Minibinder substitutions against a Eurotiales thioesterase domain-containing protein

The target is a thioesterase domain-containing protein from Eurotiales, possibly a single domain of it: MAGDNDTPTARKVHDDFEENMREVVKHFVDTEGEHERWDIDQVESKLRLESASRGPPARATFRLYITPKMANFHNSIHGGCTATVIDILSSMLVIGASQPGMFQVGGVSRNLNVTYLRPMRVGSEVRVICELVQMGKRLALVKTEIRSVDNDELCALGDHQKANTDSKPFGKI

The starting design is a 75-residue minibinder: MSERVREFAEALERLLETGEMSPEDEEIVERVIEHYPEEERDDLRDALGDGDRPAIFLLARSARQYLEAEEEERQ

The predicted pose of the binder on its target:
Amino acid sequence: MAGDNDTPTARKVHDDFEENMREVVKHFVDTEGEHERWDIDQVESKLRLESASRGPPARATFRLYITPKMANFHNSIHGGCTATVIDILSSMLVIGASQPGMFQVGGVSRNLNVTYLRPMRVGSEVRVICELVQMGKRLALVKTEIRSVDNDELCALGDHQKANTDSKPFGKI
Amino acid sequence: MSERVREFAEALERLLETGEMSPEDEEIVERVIEHYPEEERDDLRDALGDGDRPAIFLLARSARQYLEAEEEERQ
């Protein structure tokens, strides 16, 4: 059996936040194309985690390429797709930072604000930088920047407010 | 009843690994699902039947986080 190893080193969650985020990303990225969902072309964009840190504030940085399926008629990412990128990736950070009773299932969006600053062309690679500004029992706020990898130019800004929807089934078992 | 929560997590982890759930694991999972709010149960069953990997992962992770928190409180 591949190791669910509870050694003292493996159980020191504080040191393992980046590994925790890699596990979240592993299960949310559809590498097999097995389930059709509204998404951002996760396979062809090569969506992946670049780095993460616990903070405070917790941060996660993702990489992806802009693909033709993500694009508008001008061969740049569609604005709706940009919003979806921000929604999905900031939610992965919330899940990664979750605790019992607090955002274990990622919550639901209350507000998603996107500021579009520069086009992101098909074929280019971008870095999506998410920062967990606040997370409490009821609300979480994540700020996001999307930057071109080539020249570090700021292409978009996001603010994502989520509301906690966790139920607590295990205490009653 | 940490034992039942642990069994639930293990069953879901097997499902993620193999893509299938044995009749024994189905029974384990169903017992725990009945402790979720009634309005959530059918969606959970559908997610498991459809092989919805993010949903299955979150359920297993939720169980593991509960077990970890319970263990820390006993210390």

The site spans a target helix carrying N20, E23, V24, H27 and F28, a stretch from I95 to V105, and the target's C-terminal end, from S167 to I173. Binder helix 4 lies across the first two regions and reaches the third, which is also met by binder helices 1 and 2 and nearby residues. All structures here are computer-generated, and each effect on binding is a prediction drawn from them, not a measurement.

Each candidate is made from, and compared with, the template, meaning the best design so far. The starting design is the first template.

1. P to F at position 54, in helix 4, gives much higher predicted affinity. The proline touches only target F28, whereas the phenylalanine spreads across target V24, H27 and F28. A broad ring probably covers this largely nonpolar helix face better than a compact proline can. Nearby packing adjusts: binder L16 leaves target H27, and binder F57 and L58 leave target F28. Binder Q65 also gains a hydrogen bond to target S98. This candidate becomes the template.

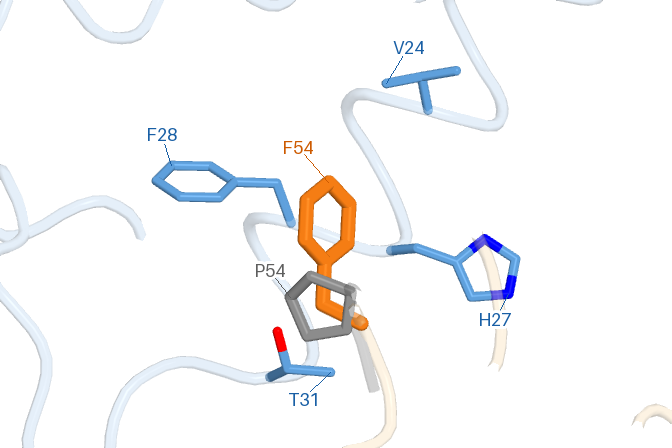
P to F at position 54, with the old side chain in gray, the new one in orange, and target V24, H27, F28 and T31 in blue. Here and below, any dashes link polar atoms that lie close in one sampled model; the description keeps to bonds found in a majority of the models.

2. R to Q at position 61 and S to L at position 62 are together predicted to diminish binding greatly. In the template's helix 4, R61 hydrogen-bonds to target N20 and S98 and to the backbone of I95 and G96, while lying against V24 and I95. Binder S62 rests on target Q104 and bonds to it through its own backbone. The candidate cannot be placed reliably on the target, so its contacts are unknown. Glutamine may be too short to replace arginine, or leucine too bulky for the serine's space. Neither is kept.

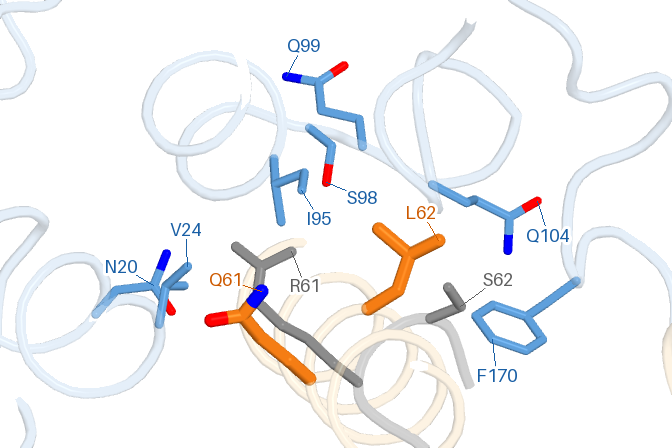
R to Q at position 61 and S to L at position 62, with target residues including N20, I95, S98 and Q104.

3. With M to G at position 1 and Y to M at position 36, predicted affinity is much lower. In the template, these loop residues both reach the target's C-terminal end: M1 grazes target I173, and Y36 sits against target P169. Neither replacement holds a contact. The binder shifts, taking its R4, V5 and F8 off target I173 and F170 and bringing its E40 near the like-charged target D166. Lost packing and charge repulsion plausibly outweigh new contacts with target T31 and Q104, though neither substitution can be singled out. The template stays.

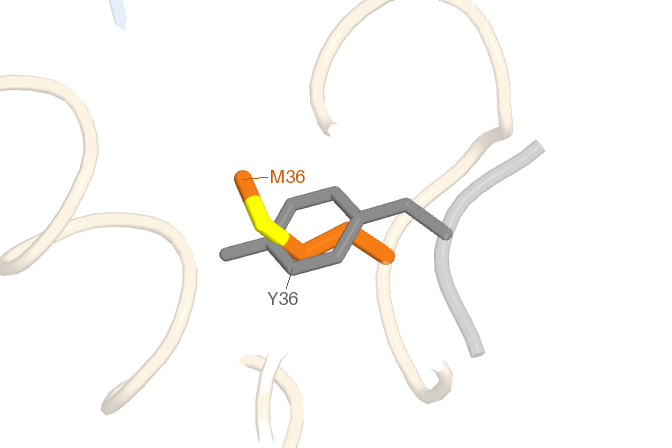
Y to M at position 36, with the old binder laid onto the new pose and no target residue near enough to draw.

4. G to F at position 51, combined with F to P at position 54, lowers predicted affinity. The loop glycine brushes target E34 and H35, but its replacement finds no lasting partner. The restored proline gives up target V24 and H27 and keeps only F28. Binder F57 and L58 return to target F28, while contacts with target K172 and G171 lapse. Reduced coverage of the target helix would fit candidate 1, although position 51 may also contribute. The template keeps G51 and F54.

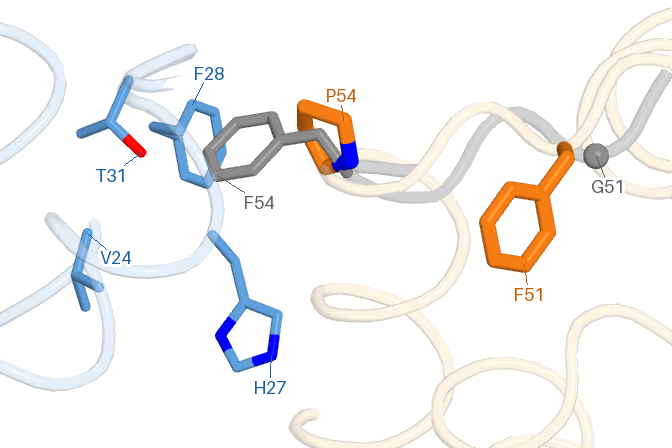
G to F at position 51 and F to P at position 54, with target V24, H27, F28 and T31.

5. E to V at position 40, in helix 3, leaves predicted affinity about the same. The glutamate hydrogen-bonds to target S167, and the valine makes no consistent contact. That bond appears to add little, as is common when water can satisfy the same polar groups. The substitution is not carried forward.

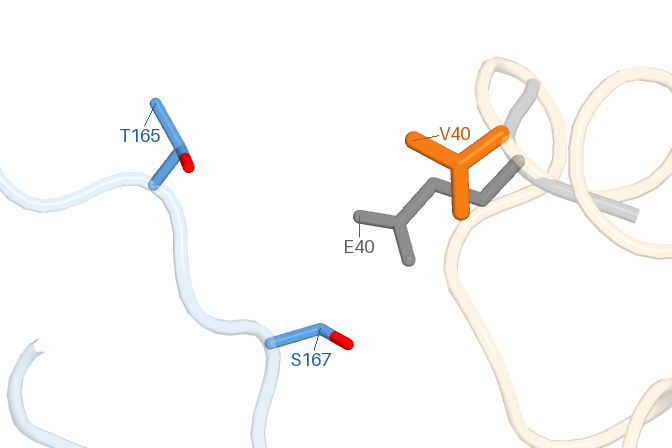
E to V at position 40, beside target T165 and S167.

6. Q to M at position 65, in helix 4, is predicted to diminish binding. The glutamine hydrogen-bonds to target S98, including its backbone, and to Q104, and it leans on P100. Methionine lies against target Q99 and P100 but makes none of those bonds, and the backbone bond from binder S62 to target Q104 also disappears. Nonpolar contact seems a poor trade for an amide that can both donate and accept hydrogen bonds. Q65 stays.

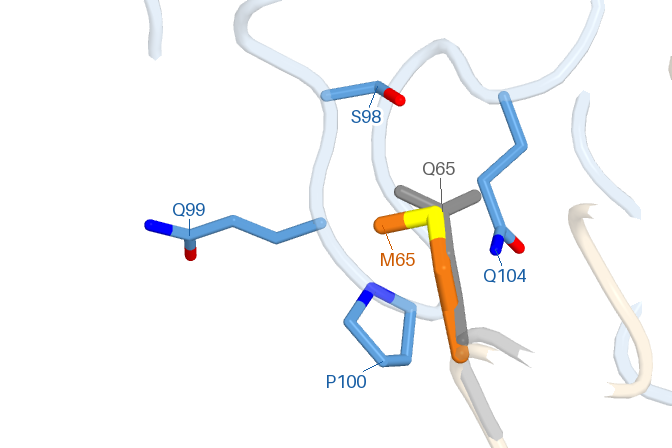
Q to M at position 65, with target S98, Q99, P100 and Q104.

7. Predicted affinity is much lower after R to H at position 61. Histidine retains the contact with target V24 but loses the arginine's hydrogen bonds to target N20, I95, G96 and S98. One helical turn away, binder Q65 loses its hold on target P100 and Q104. This single substitution suggests that the site needs arginine's reach and its spread of hydrogen-bond donors, which would also fit candidate 2. The template retains R61.

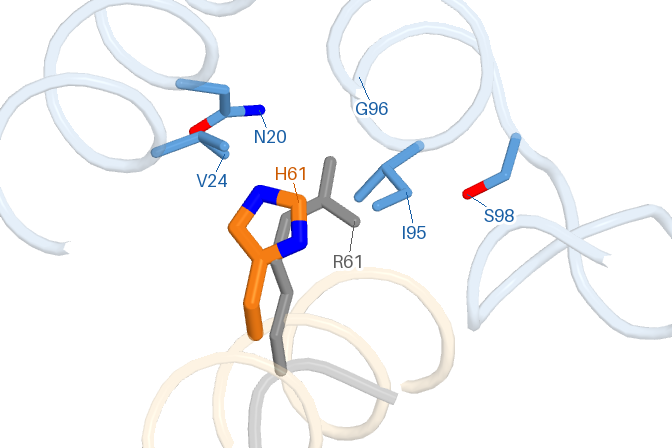
R to H at position 61, among target N20, V24, I95, G96 and S98.

8. M to S at position 1, together with F to I at position 54, is predicted to boost binding. Where methionine only grazes target I173, the serine forms a backbone-to-backbone hydrogen bond with it. Isoleucine gives up target V24 but still covers H27 and F28, and binder R53 gains a hydrogen bond to the backbone of target D30. Position 54 therefore appears to accept a branched aliphatic side chain as well as a ring, though the gain could come from either substitution or both. This candidate, with S1 and I54, is the new template.

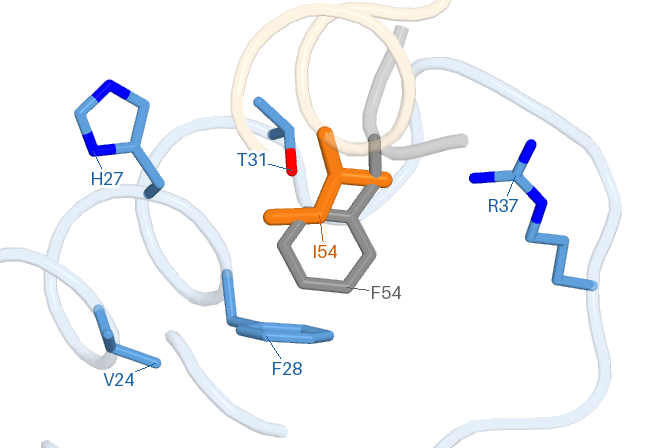
F to I at position 54, with target V24, H27, F28, T31 and R37.

9. R to I at position 64 and Y to F at position 66, both in helix 4, yield lower predicted affinity. The arginine has no regular target partner, while isoleucine reaches target V13. Phenylalanine lies on target F170 and G171 just as tyrosine does. These contacts do not explain the decline, and the pair is dropped.

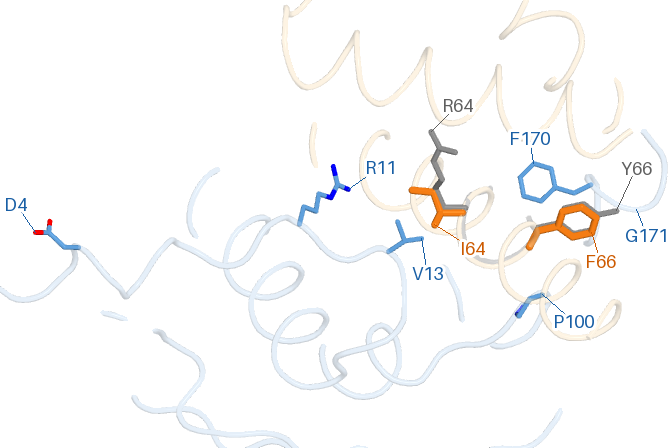
R to I at position 64 and Y to F at position 66, with target residues including V13, F170 and G171.

10. Y to M at position 66 is predicted to diminish binding. Methionine keeps the contact with target F170 but loses G171. Glycine leaves its backbone exposed, and a flat ring probably covers that surface better than a thin, flexible chain. Y66 remains in the template.

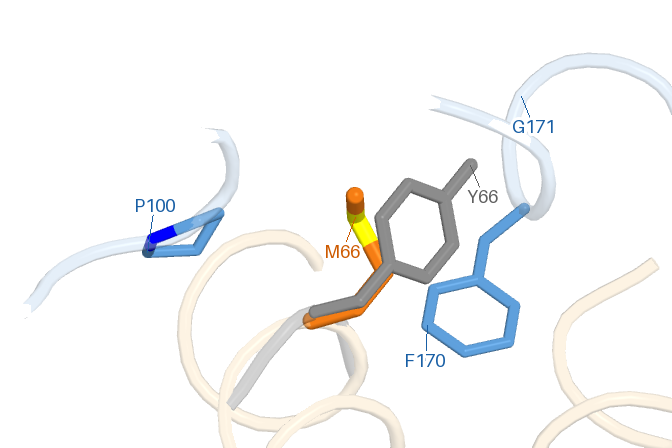
Y to M at position 66, near target P100, F170 and G171.

11. For F to V at position 8 plus H to L at position 35, predicted affinity is far lower. In helix 1, the phenylalanine presses on target F170, whereas the smaller valine only skims F170 and I173. In helix 2, leucine preserves the histidine's contacts with target K172 and I173 and adds P169. Looser packing around target F170 is a plausible cause, but the loss of the polar histidine could matter too. The template is unchanged.

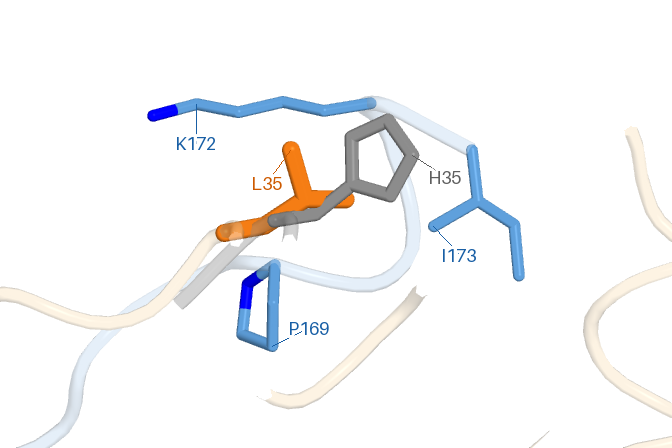
H to L at binder position 35, with target P169, K172 and I173.

12. R to K at position 53 with S to P at position 62 is predicted to diminish binding sharply. The template's R53 bonds to the backbone of target D30, lies along T31 and forms a salt bridge with E34. Its S62 makes a backbone hydrogen bond with target Q104. No dependable bound arrangement emerges for the candidate. Proline lacks a backbone NH and may distort helix 4, while lysine may not reproduce arginine's bonding geometry, and the two effects cannot be separated. Both substitutions are discarded.

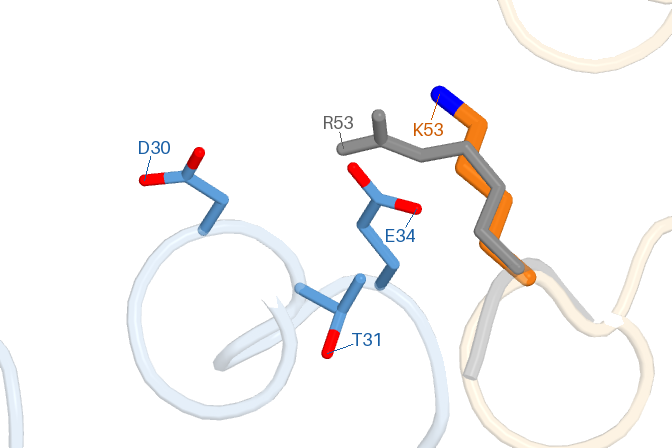
R to K at position 53, with target D30, T31 and E34.

13. Y to F at position 36 and Q to L at position 65 together lower predicted affinity. The phenylalanine keeps target P169 and adds F170. Leucine makes only glancing contact with target S98, P100 and Q104, forfeiting the glutamine's hydrogen bonds. That loss echoes candidate 6 and may explain the result, although the change at position 36 is not tested alone. The template keeps both original residues.

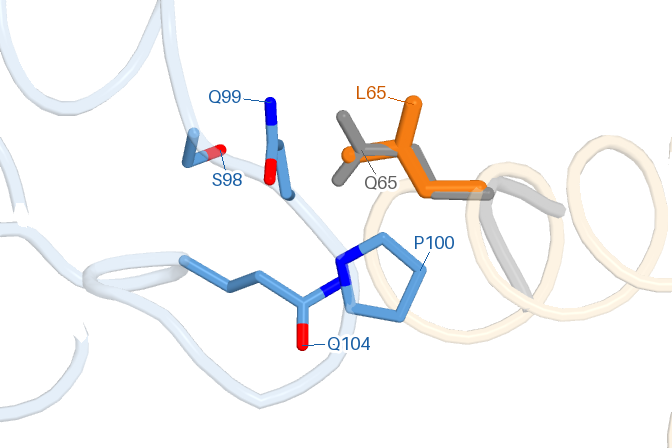
Q to L at position 65, with target S98, Q99, P100 and Q104.

14. With Y to F at position 66 alone, predicted affinity is essentially unchanged. Either ring covers target F170 and G171, so the hydroxyl appears dispensable. This points to R to I at position 64 as the likely liability in candidate 9, despite its added contact. The template continues with Y66.

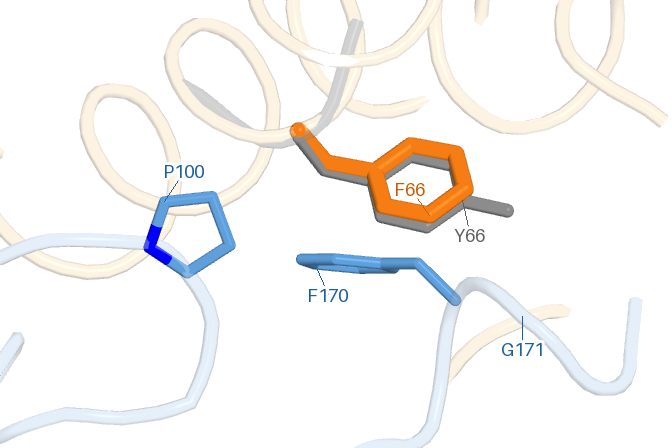
Y to F at position 66, near target P100, F170 and G171.

15. A to L at position 69, in helix 4, gives much lower predicted affinity. Alanine scarcely reaches target P100. Leucine sits against it, but the backbone bond between binder S62 and target Q104 is lost. The larger side chain may prop the helix away from this target loop, though the contact changes are small for so large an effect. A69 stays.

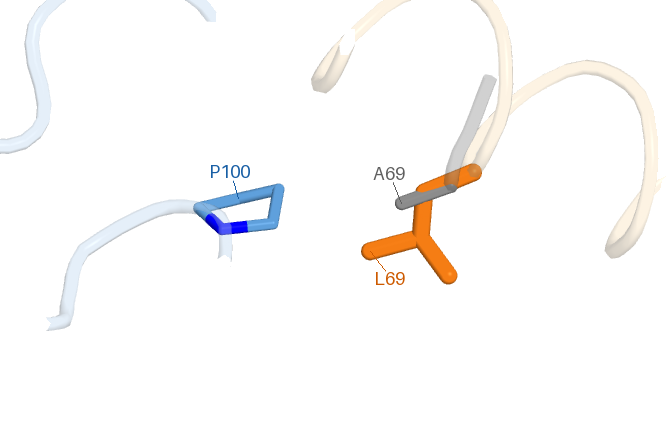
A to L at position 69, beside target P100.

16. V to M at position 5, in helix 1, is predicted to diminish binding. Both side chains touch target F170, but with methionine present, binder V32 no longer does. Binder Y66 gains contact with target P100 and a hydrogen bond to the backbone of target G101, apparently without compensating. The longer chain may disturb the shared packing around target F170, and it is not adopted.

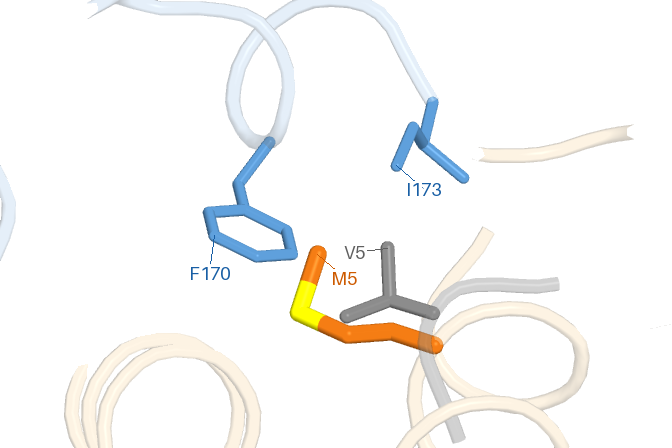
V to M at position 5, with target F170 and I173.

The best design overall is candidate 8, whose predicted affinity is much higher than the starting design's and whose interface is modelled with confidence. It differs from the start by M to S at position 1 and P to I at position 54.

Its sequence is: SSERVREFAEALERLLETGEMSPEDEEIVERVIEHYPEEERDDLRDALGDGDRIAIFLLARSARQYLEAEEEERQ

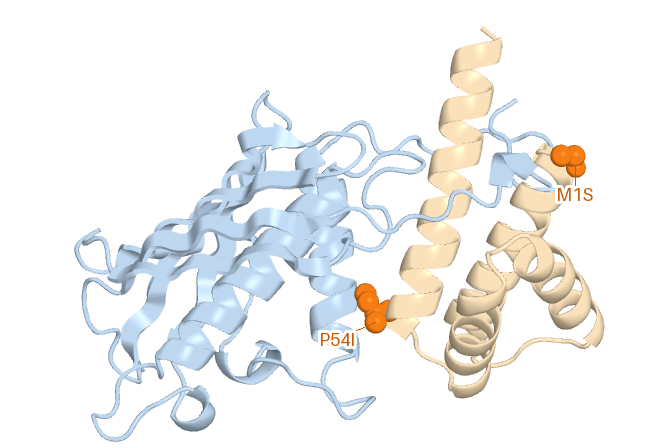
The final complex, with the target in pale blue, the binder in pale orange and the side chains that differ from the start as orange spheres.

Against this target, the predictions favor a polar center on binder helix 4 with hydrophobic packing on either side. At the center, they favor arginine at position 61, reaching target N20, I95, G96 and S98, and glutamine at position 65, bonding to target S98 and Q104. On one side, position 54 suits a sizeable hydrophobic residue, isoleucine or phenylalanine, over target H27 and F28. On the other, binder V5, F8, V32 and an aromatic ring at position 66 surround target F170, with binder Y36 on target P169. Binder S1, R53 and S62 also make hydrogen bonds in the best model, though none is tested alone, while the bond from binder E40 appears optional.

The predictions disfavor shortening position 61, making position 65 nonpolar, and adding bulk at position 5 or 69. Paired substitutions also argue for caution with leucine or proline at position 62, isoleucine at 64, and removal of the rings at 8 and 36. Extra nonpolar contact is not expected to improve binding when it costs the central hydrogen bonds.